# Reading the interface between a nanobody and an NlpE-like protein

The target is an NlpE-like protein from Algoriphagus: MKNSLLIAVIAVIFFSCEKIDEPEILGTYTYIPEGCDPEANPEFGCASTLTLSPDGVADILPSGDIIFRTTFKIRGEKIIVAKADEVIDQFVFRYIDNSTLKNERDGGLWVK

The starting binder is a nanobody: EVQLVESGGGLVQAGGSLRLSCVASGITSSFRFAAWYRQPPGNERDWVATIFGDTTKYADSVKGRFTVSRDNAKNTLYLQMNSLEPEDTATYYCWDQFTGIWGQGTLVTVSS

Computed backbone of the complex, before any changes:
């Protein structure tokens, strides 16, 4: 009886502390930088995408048509996308809401 | 390590011209999607111009006066600035979407 109540209190505290719920942030986020007009040059993709998948999997398309697979981790209010390639450094996103991430390097909003 | 280095800034009279350069080092194919931004003293960073593929786009405030271009053989992005006005005074930054990297900036001061 007493141990069951203590477990319930711990569970409530844990639930109250989490800002980012991983299942809620899964999906594909798109960033369209200023000056990007996909219809002006349809053969060159100027939009960036980040796809967050289960088990910490991340796919990032910085531009064009080359997608890099890496991982992501949640650290407080940040989503950290690990370095994917020698020229694709780590991405650090600030969680805004379940459909919006802000790239900390340039302030770009990546929207689901 | 990938770096972007801006140069060509300085003091210029209103109505004058300057050409800024941004050289990428440590990468092989920079500026597939690249942009110039500027930060006026005490203000936020503003978009100026973007180049991707053969397409160029400009902020309304610089359209017809500024021209963005690149030389892929030299890994260099250019901003030709004509008919400069005092409100063009800012630190100018280049940005490469593929790496997400900013340069350190070059100061342009336009005197009346």
């Amino acid at each position: 009886m007493k141990n069951s109540l203590l477990i319930a209190v711990i569970a409530v505290i844990f639930f109250s502390c989490e800002k980012i719920d991983e299942p809620e942030i899964l999906g594909t986020y798109t960033y369209i930088p200023e000056g990007c007009d996909p219809e002006a040059n349809p053969e060159f993709g100027c939009a960036s995408t980040l796809t967050l998948s289960p088990d910490g999997v991340a796919d990032i398309l910085p531009s064009g048509d080359i997608i890099f697979r890496t991982t992501f981790k949640i650290r407080g209010e940040k989503i950290i996308v690990a370095k994917a390639d020698e020229v694709i450094d780590q991405f650090v996103f600030r969680y805004i809401d379940n459909s919006t991430l802000k790239n900390e390097r340039d302030g770009g909003l990546w929207v689901k | 390590e990938v770096q972007l280095v801006e140069s060509g800034g300085g003091l210029v009279q209103a109505g004058g011209s300057l050409r800024l350069s941004c050289v990428a080092s440590g990468i092989t194919s920079s500026f597939r999607f690249a942009a110039w931004y500027r930060q006026p003293p005490g203000n936020e960073r503003d978009w100026v111009a973007t180049i991707f593929g053969d397409t160029t786009k400009y902020a309304d405030s610089v359209k017809g006066r500024f021209t963005v271009s690149r030389d892929n053989a030299k890994n260099t992005l250019y901003l030709q600035m004509n008919s400069l006005e005092p409100e063009d005074t800012a630190t100018y930054y280049c940005w490469d979407q593929f790496t997400g990297i900013w340069g350190q900036g070059t100061l342009v001061t336009v005197s009346s």

The site spans target strands bearing Y31, S48, F68, F91 and W110, and loops including P33 to D37, F44 to A47, P62, V87 and D106. Numbering is sequential along each chain, with no antibody scheme, and substitutions always belong to the binder. All structures and binding effects here are computed, not measured.

## 1. T55F/W95Q

Problem: Is T55F/W95Q predicted to bind worse than the starting design, our first running best?

Solution: Yes, worse. In CDR3, W95 rests against target Y31 and P33, while CDR2's T55 only grazes the target. The variant has no reliable pose. Losing the indole may matter, but the two substitutions cannot be separated.

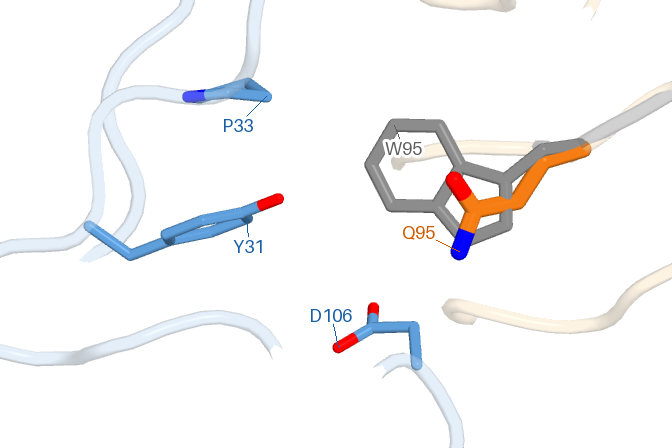
W95Q overlaid on the earlier pose, with the old side chain gray, the new orange, and target Y31, P33 and D106 blue. Here and below, any dashes link polar atoms that lie close in one sampled model; the discussion ignores those that don't recur across predictions.

## 2. F52Y

Problem: Is F52Y expected to bind less or more avidly than the running best?

Solution: More avidly, and we keep it. This CDR2 ring still lies against target C36, F44 and C46, and tyrosine adds a hydrogen bond to the target's D37 backbone. That bond may help in this setting.

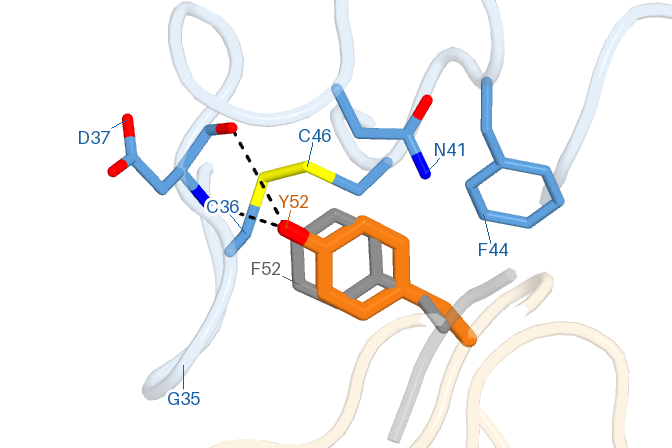
F52Y beside target C36, D37, F44 and C46.

## 3. R32E/G100W

Problem: Is R32E/G100W a predicted gain, loss or neutral change in binding?

Solution: A large gain, and both substitutions stay. CDR1 position 32 touches target F44 before and after. In CDR3, glycine hardly reaches the target, whereas tryptophan meets target Y31, S48, P62, F91 and W110 and hydrogen-bonds to D106. Filling this aromatic patch is the likely benefit, though this pair alone cannot establish that.

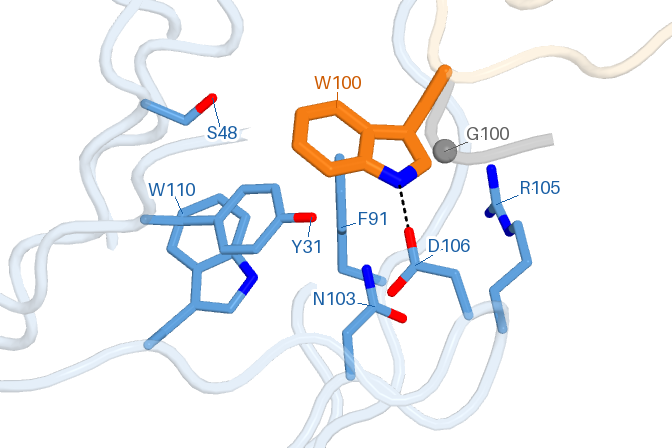
G100W among target Y31, F91, D106 and W110.

## 4. F98E

Problem: F98E and the running best are predicted to bind about equally. True or false?

Solution: False; the variant fares far worse. CDR3's F98 leans on target F68, and with glutamate no dependable pose emerges. A charge probably suits this oily surface poorly.

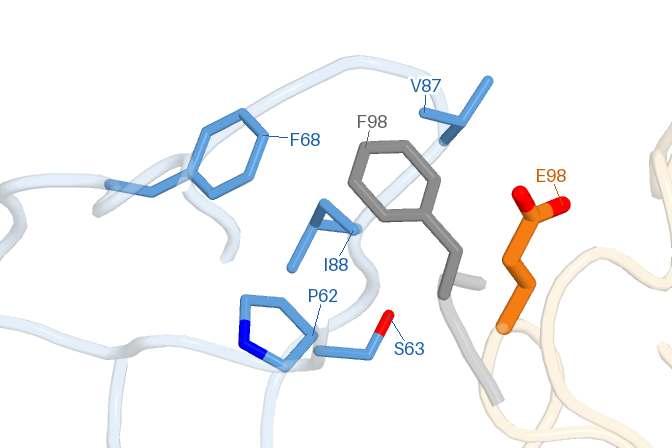
F98E near target F68, V87 and I88.

## 5. Y52F/W100F

Problem: Is modelled binding worse for Y52F/W100F than for the running best?

Solution: Yes, worse. F100 keeps tryptophan's packing partners but cannot hydrogen-bond to target D106, and F52 loses the bond to target D37's backbone. Either loss could be responsible.

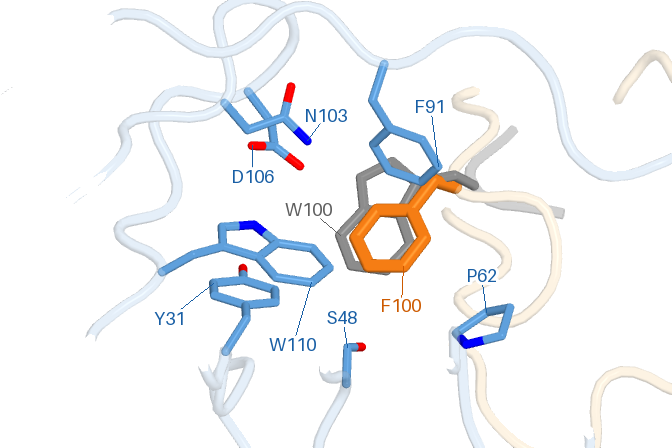
W100F among target Y31, F91, D106 and W110.

## 6. K57D

Problem: Should we expect K57D to bind less or more avidly than the running best?

Solution: Much less avidly. CDR2's K57 lies against target G35, which the shorter aspartate scarcely reaches. The lysine also forms a salt bridge with target D37 in the starting design, so an acid here may be repelled.

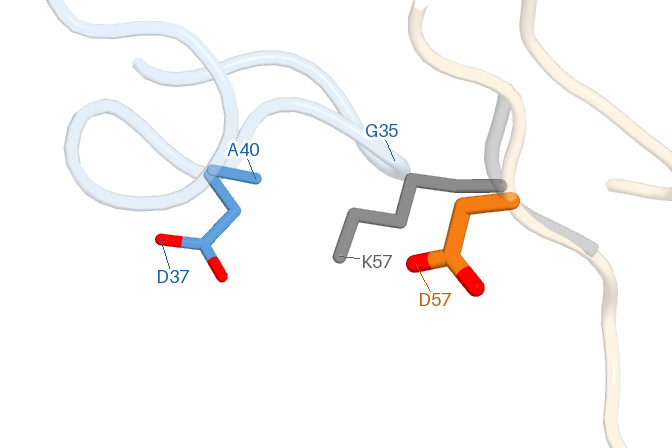
K57D near target G35 and D37.

## 7. F33N

Problem: Label F33N's predicted effect on binding as gain, loss or neutral.

Solution: Gain, and it joins the running best. In CDR1, F33 rests on target F44, G45, C46, S63 and G64. Asparagine keeps the S63 contact and hydrogen-bonds to the backbone of F44 and G45. Exposed loop backbone seems to suit a small amide better than a ring.

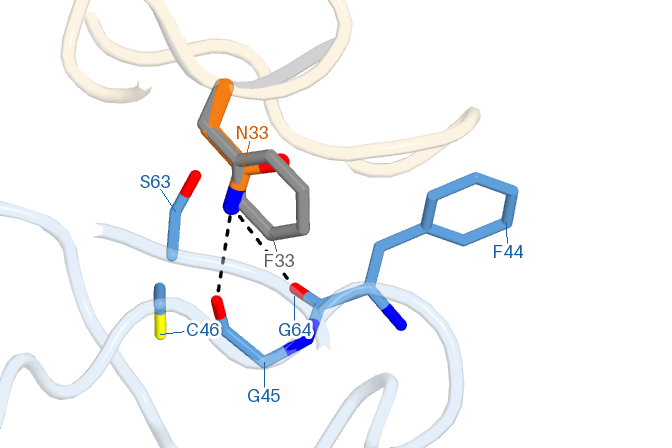
F33N beside target F44, G45 and S63.

## 8. T50H/T99W

Problem: In the model, T50H/T99W and the running best bind about equally. True or false?

Solution: True, so neither is adopted. In CDR2, histidine preserves threonine's bond to the target's E34 backbone and adds contact with P33. In CDR3, W99 settles on target V87 and I88, but binder F98 loses V87. Added contacts need not bring a net benefit.

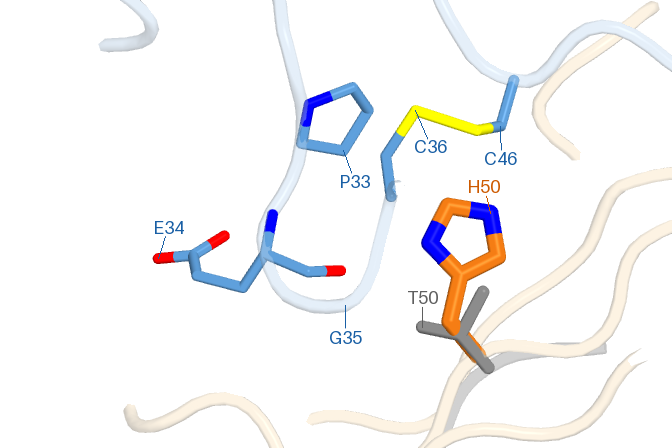
T50H beside target P33, E34 and G35.

## 9. W100P

Problem: Does W100P have worse predicted binding than the running best?

Solution: Yes, far worse. Proline touches only target F91 and D106, giving up most of the aromatic patch and the indole's hydrogen bond. Its rigid backbone may also distort CDR3.

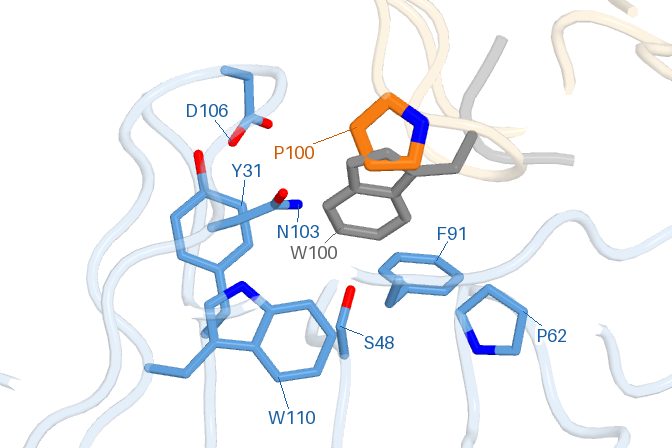
W100P near target Y31, F91, D106 and W110.

## 10. T50D/W95Y

Problem: Is T50D/W95Y modelled as binding less or more avidly than the running best?

Solution: Much less avidly, and the pose moves. Y95 still meets target P33, but D50 abandons target E34 and G35 for F44. Repulsion from E34 is plausible, although the tyrosine may share the blame.

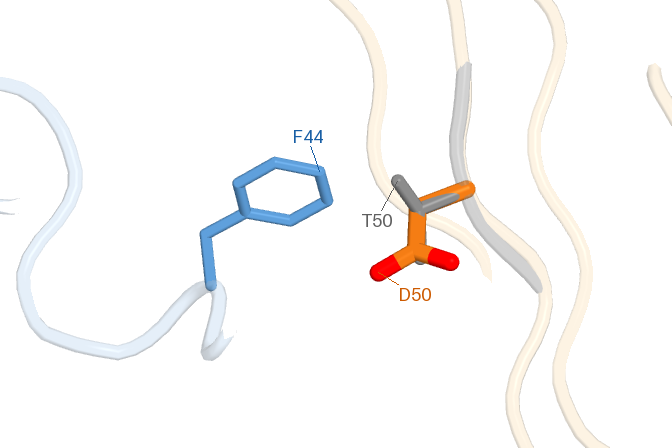
T50D near target F44, with the old binder overlaid on the new pose.

## 11. Y52F

Problem: Is Y52F alone a computed gain, loss or neutral change in binding?

Solution: Neutral, and tyrosine stays. Phenylalanine loses hydrogen bonds to target D37 and N41, but keeps C36 and C46 and picks up P33 and G35. Tyrosine's earlier advantage therefore seems to depend on context. This also points to W100F as the cost in design 5, although the background has changed.

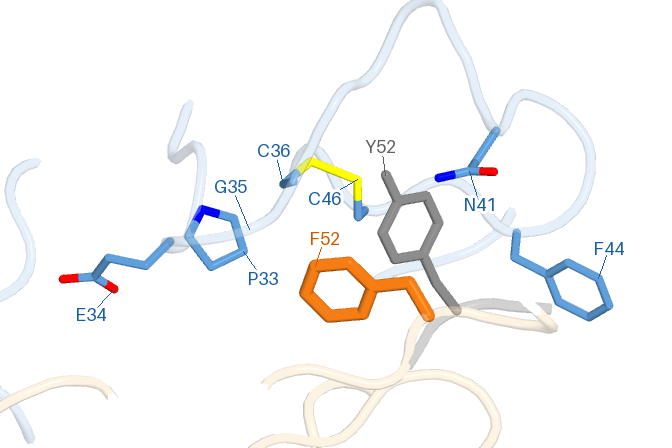
Y52F among target P33, G35, C36 and C46.

## 12. Q97L

Problem: Predicted binding is about equal for Q97L and the running best. True or false?

Solution: False; the variant is far worse. CDR3's Q97 hydrogen-bonds to target S48 and the backbone of C46 and P62. Leucine, similar in size but nonpolar, merely touches target P33. The lost polar network probably explains the drop.

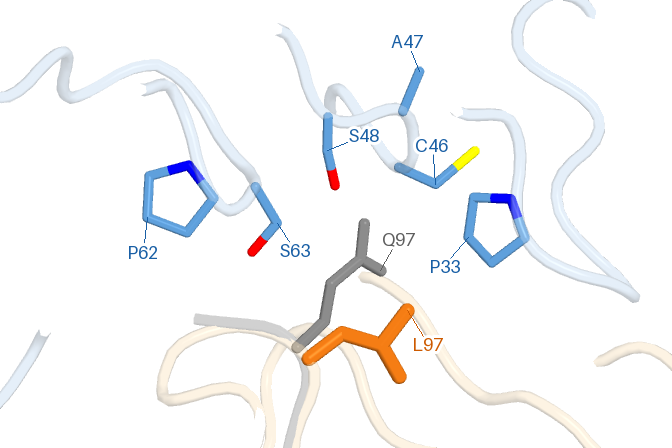
Q97L near target P33, C46, S48 and P62.

## 13. W100G

Problem: Is W100G expected to be worse at binding than the running best?

Solution: Yes, worse. Glycine vacates the aromatic patch and only brushes target R105 and D106. This single reversal supports tryptophan's contribution in design 3. Proline's larger penalty suggests a backbone cost beyond the missing indole.

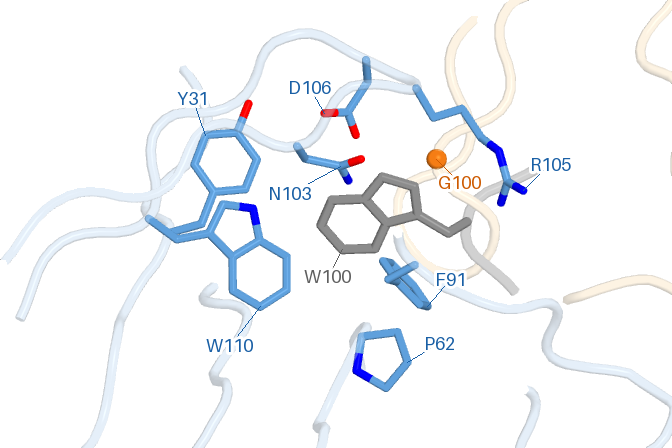
W100G near target Y31, F91, R105 and D106.

## 14. F98Y

Problem: Does the model have F98Y binding less or more avidly than the running best?

Solution: About equally avidly, so phenylalanine remains. The ring keeps target F68 while trading I66 and V87 for I88. This surface apparently tolerates a hydroxyl on an aromatic side chain.

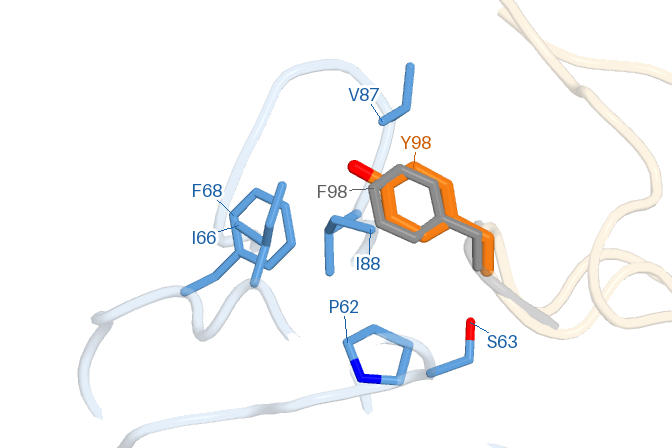
F98Y among target I66, F68, V87 and I88.

## 15. I27A/E32M

Problem: Gain, loss or neutral: what is predicted for the binding of I27A/E32M?

Solution: Neutral, and neither is kept. CDR1 position 27 has no lasting target contact as isoleucine or alanine. Methionine meets target F44 as glutamate does, so the charge at 32 looks dispensable.

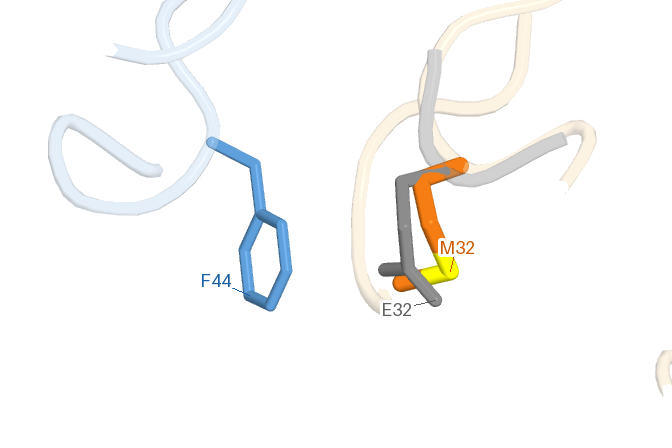
E32M beside target F44.

## 16. E32Y/Q97G

Problem: E32Y/Q97G is expected to bind about as well as the running best. True or false?

Solution: False; it does far worse, with a displaced pose. Y32 hardly contacts target F44, and G97 forfeits all the glutamine's hydrogen bonds. Design 12 makes Q97G the likelier cause, but E32Y is untested alone.

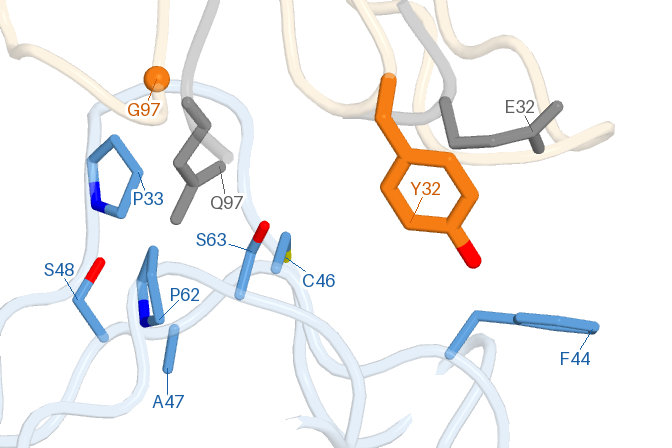
E32Y/Q97G near target F44, C46, S48 and P62.

## 17. E32I

Problem: Is E32I predicted to bind worse than the running best?

Solution: No, they are comparable, and glutamate stays. Isoleucine also rests on target F44, suggesting that this contact accepts charged and nonpolar side chains alike.

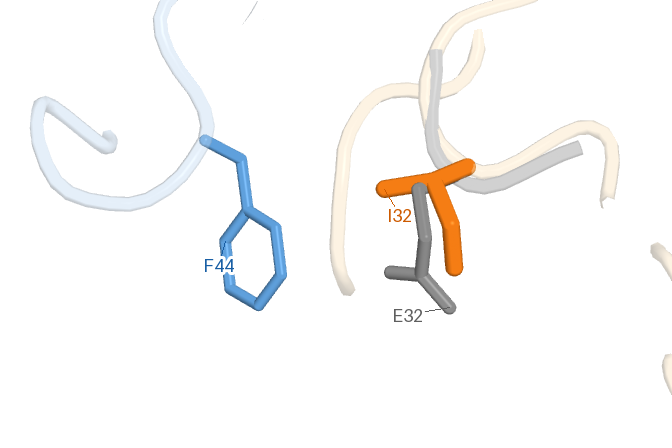
E32I beside target F44.

## What this target wants

The best overall is design 7, carrying R32E, F33N, F52Y and G100W, with a confident modelled interface and far better predicted binding than the start: EVQLVESGGGLVQAGGSLRLSCVASGITSSFENAAWYRQPPGNERDWVATIYGDTTKYADSVKGRFTVSRDNAKNTLYLQMNSLEPEDTATYYCWDQFTWIWGQGTLVTVSS

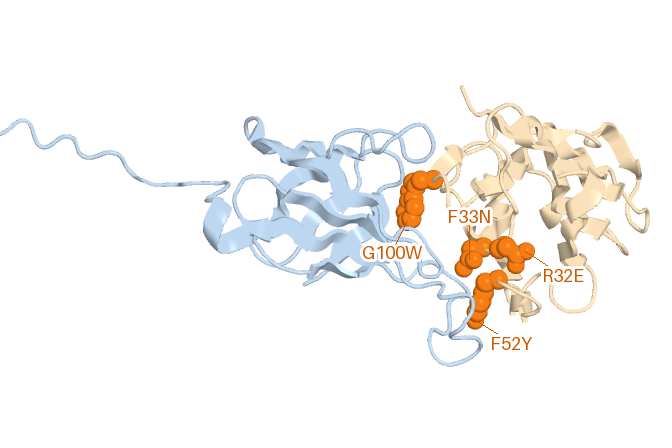
The final complex, with the target pale blue, the binder pale orange and changed side chains as orange spheres.

In the binder's CDR3, the predictions favor tryptophan at 100 for the patch around target Y31, F91 and W110, glutamine at 97 for hydrogen bonds to target S48 and nearby backbone, and phenylalanine or tyrosine at 98 against target F68. Along the target's loops, they favor binder N33 for backbone bonds, an aromatic ring at 52, and lysine at 57. Binder position 32 accepts glutamate, methionine or isoleucine.

The predictions disfavor acids at binder positions 57 and 98, leucine at 97, and glycine or proline at 100. Keeping binder W95 and avoiding aspartate at 50 also look prudent, though that evidence comes only from paired substitutions.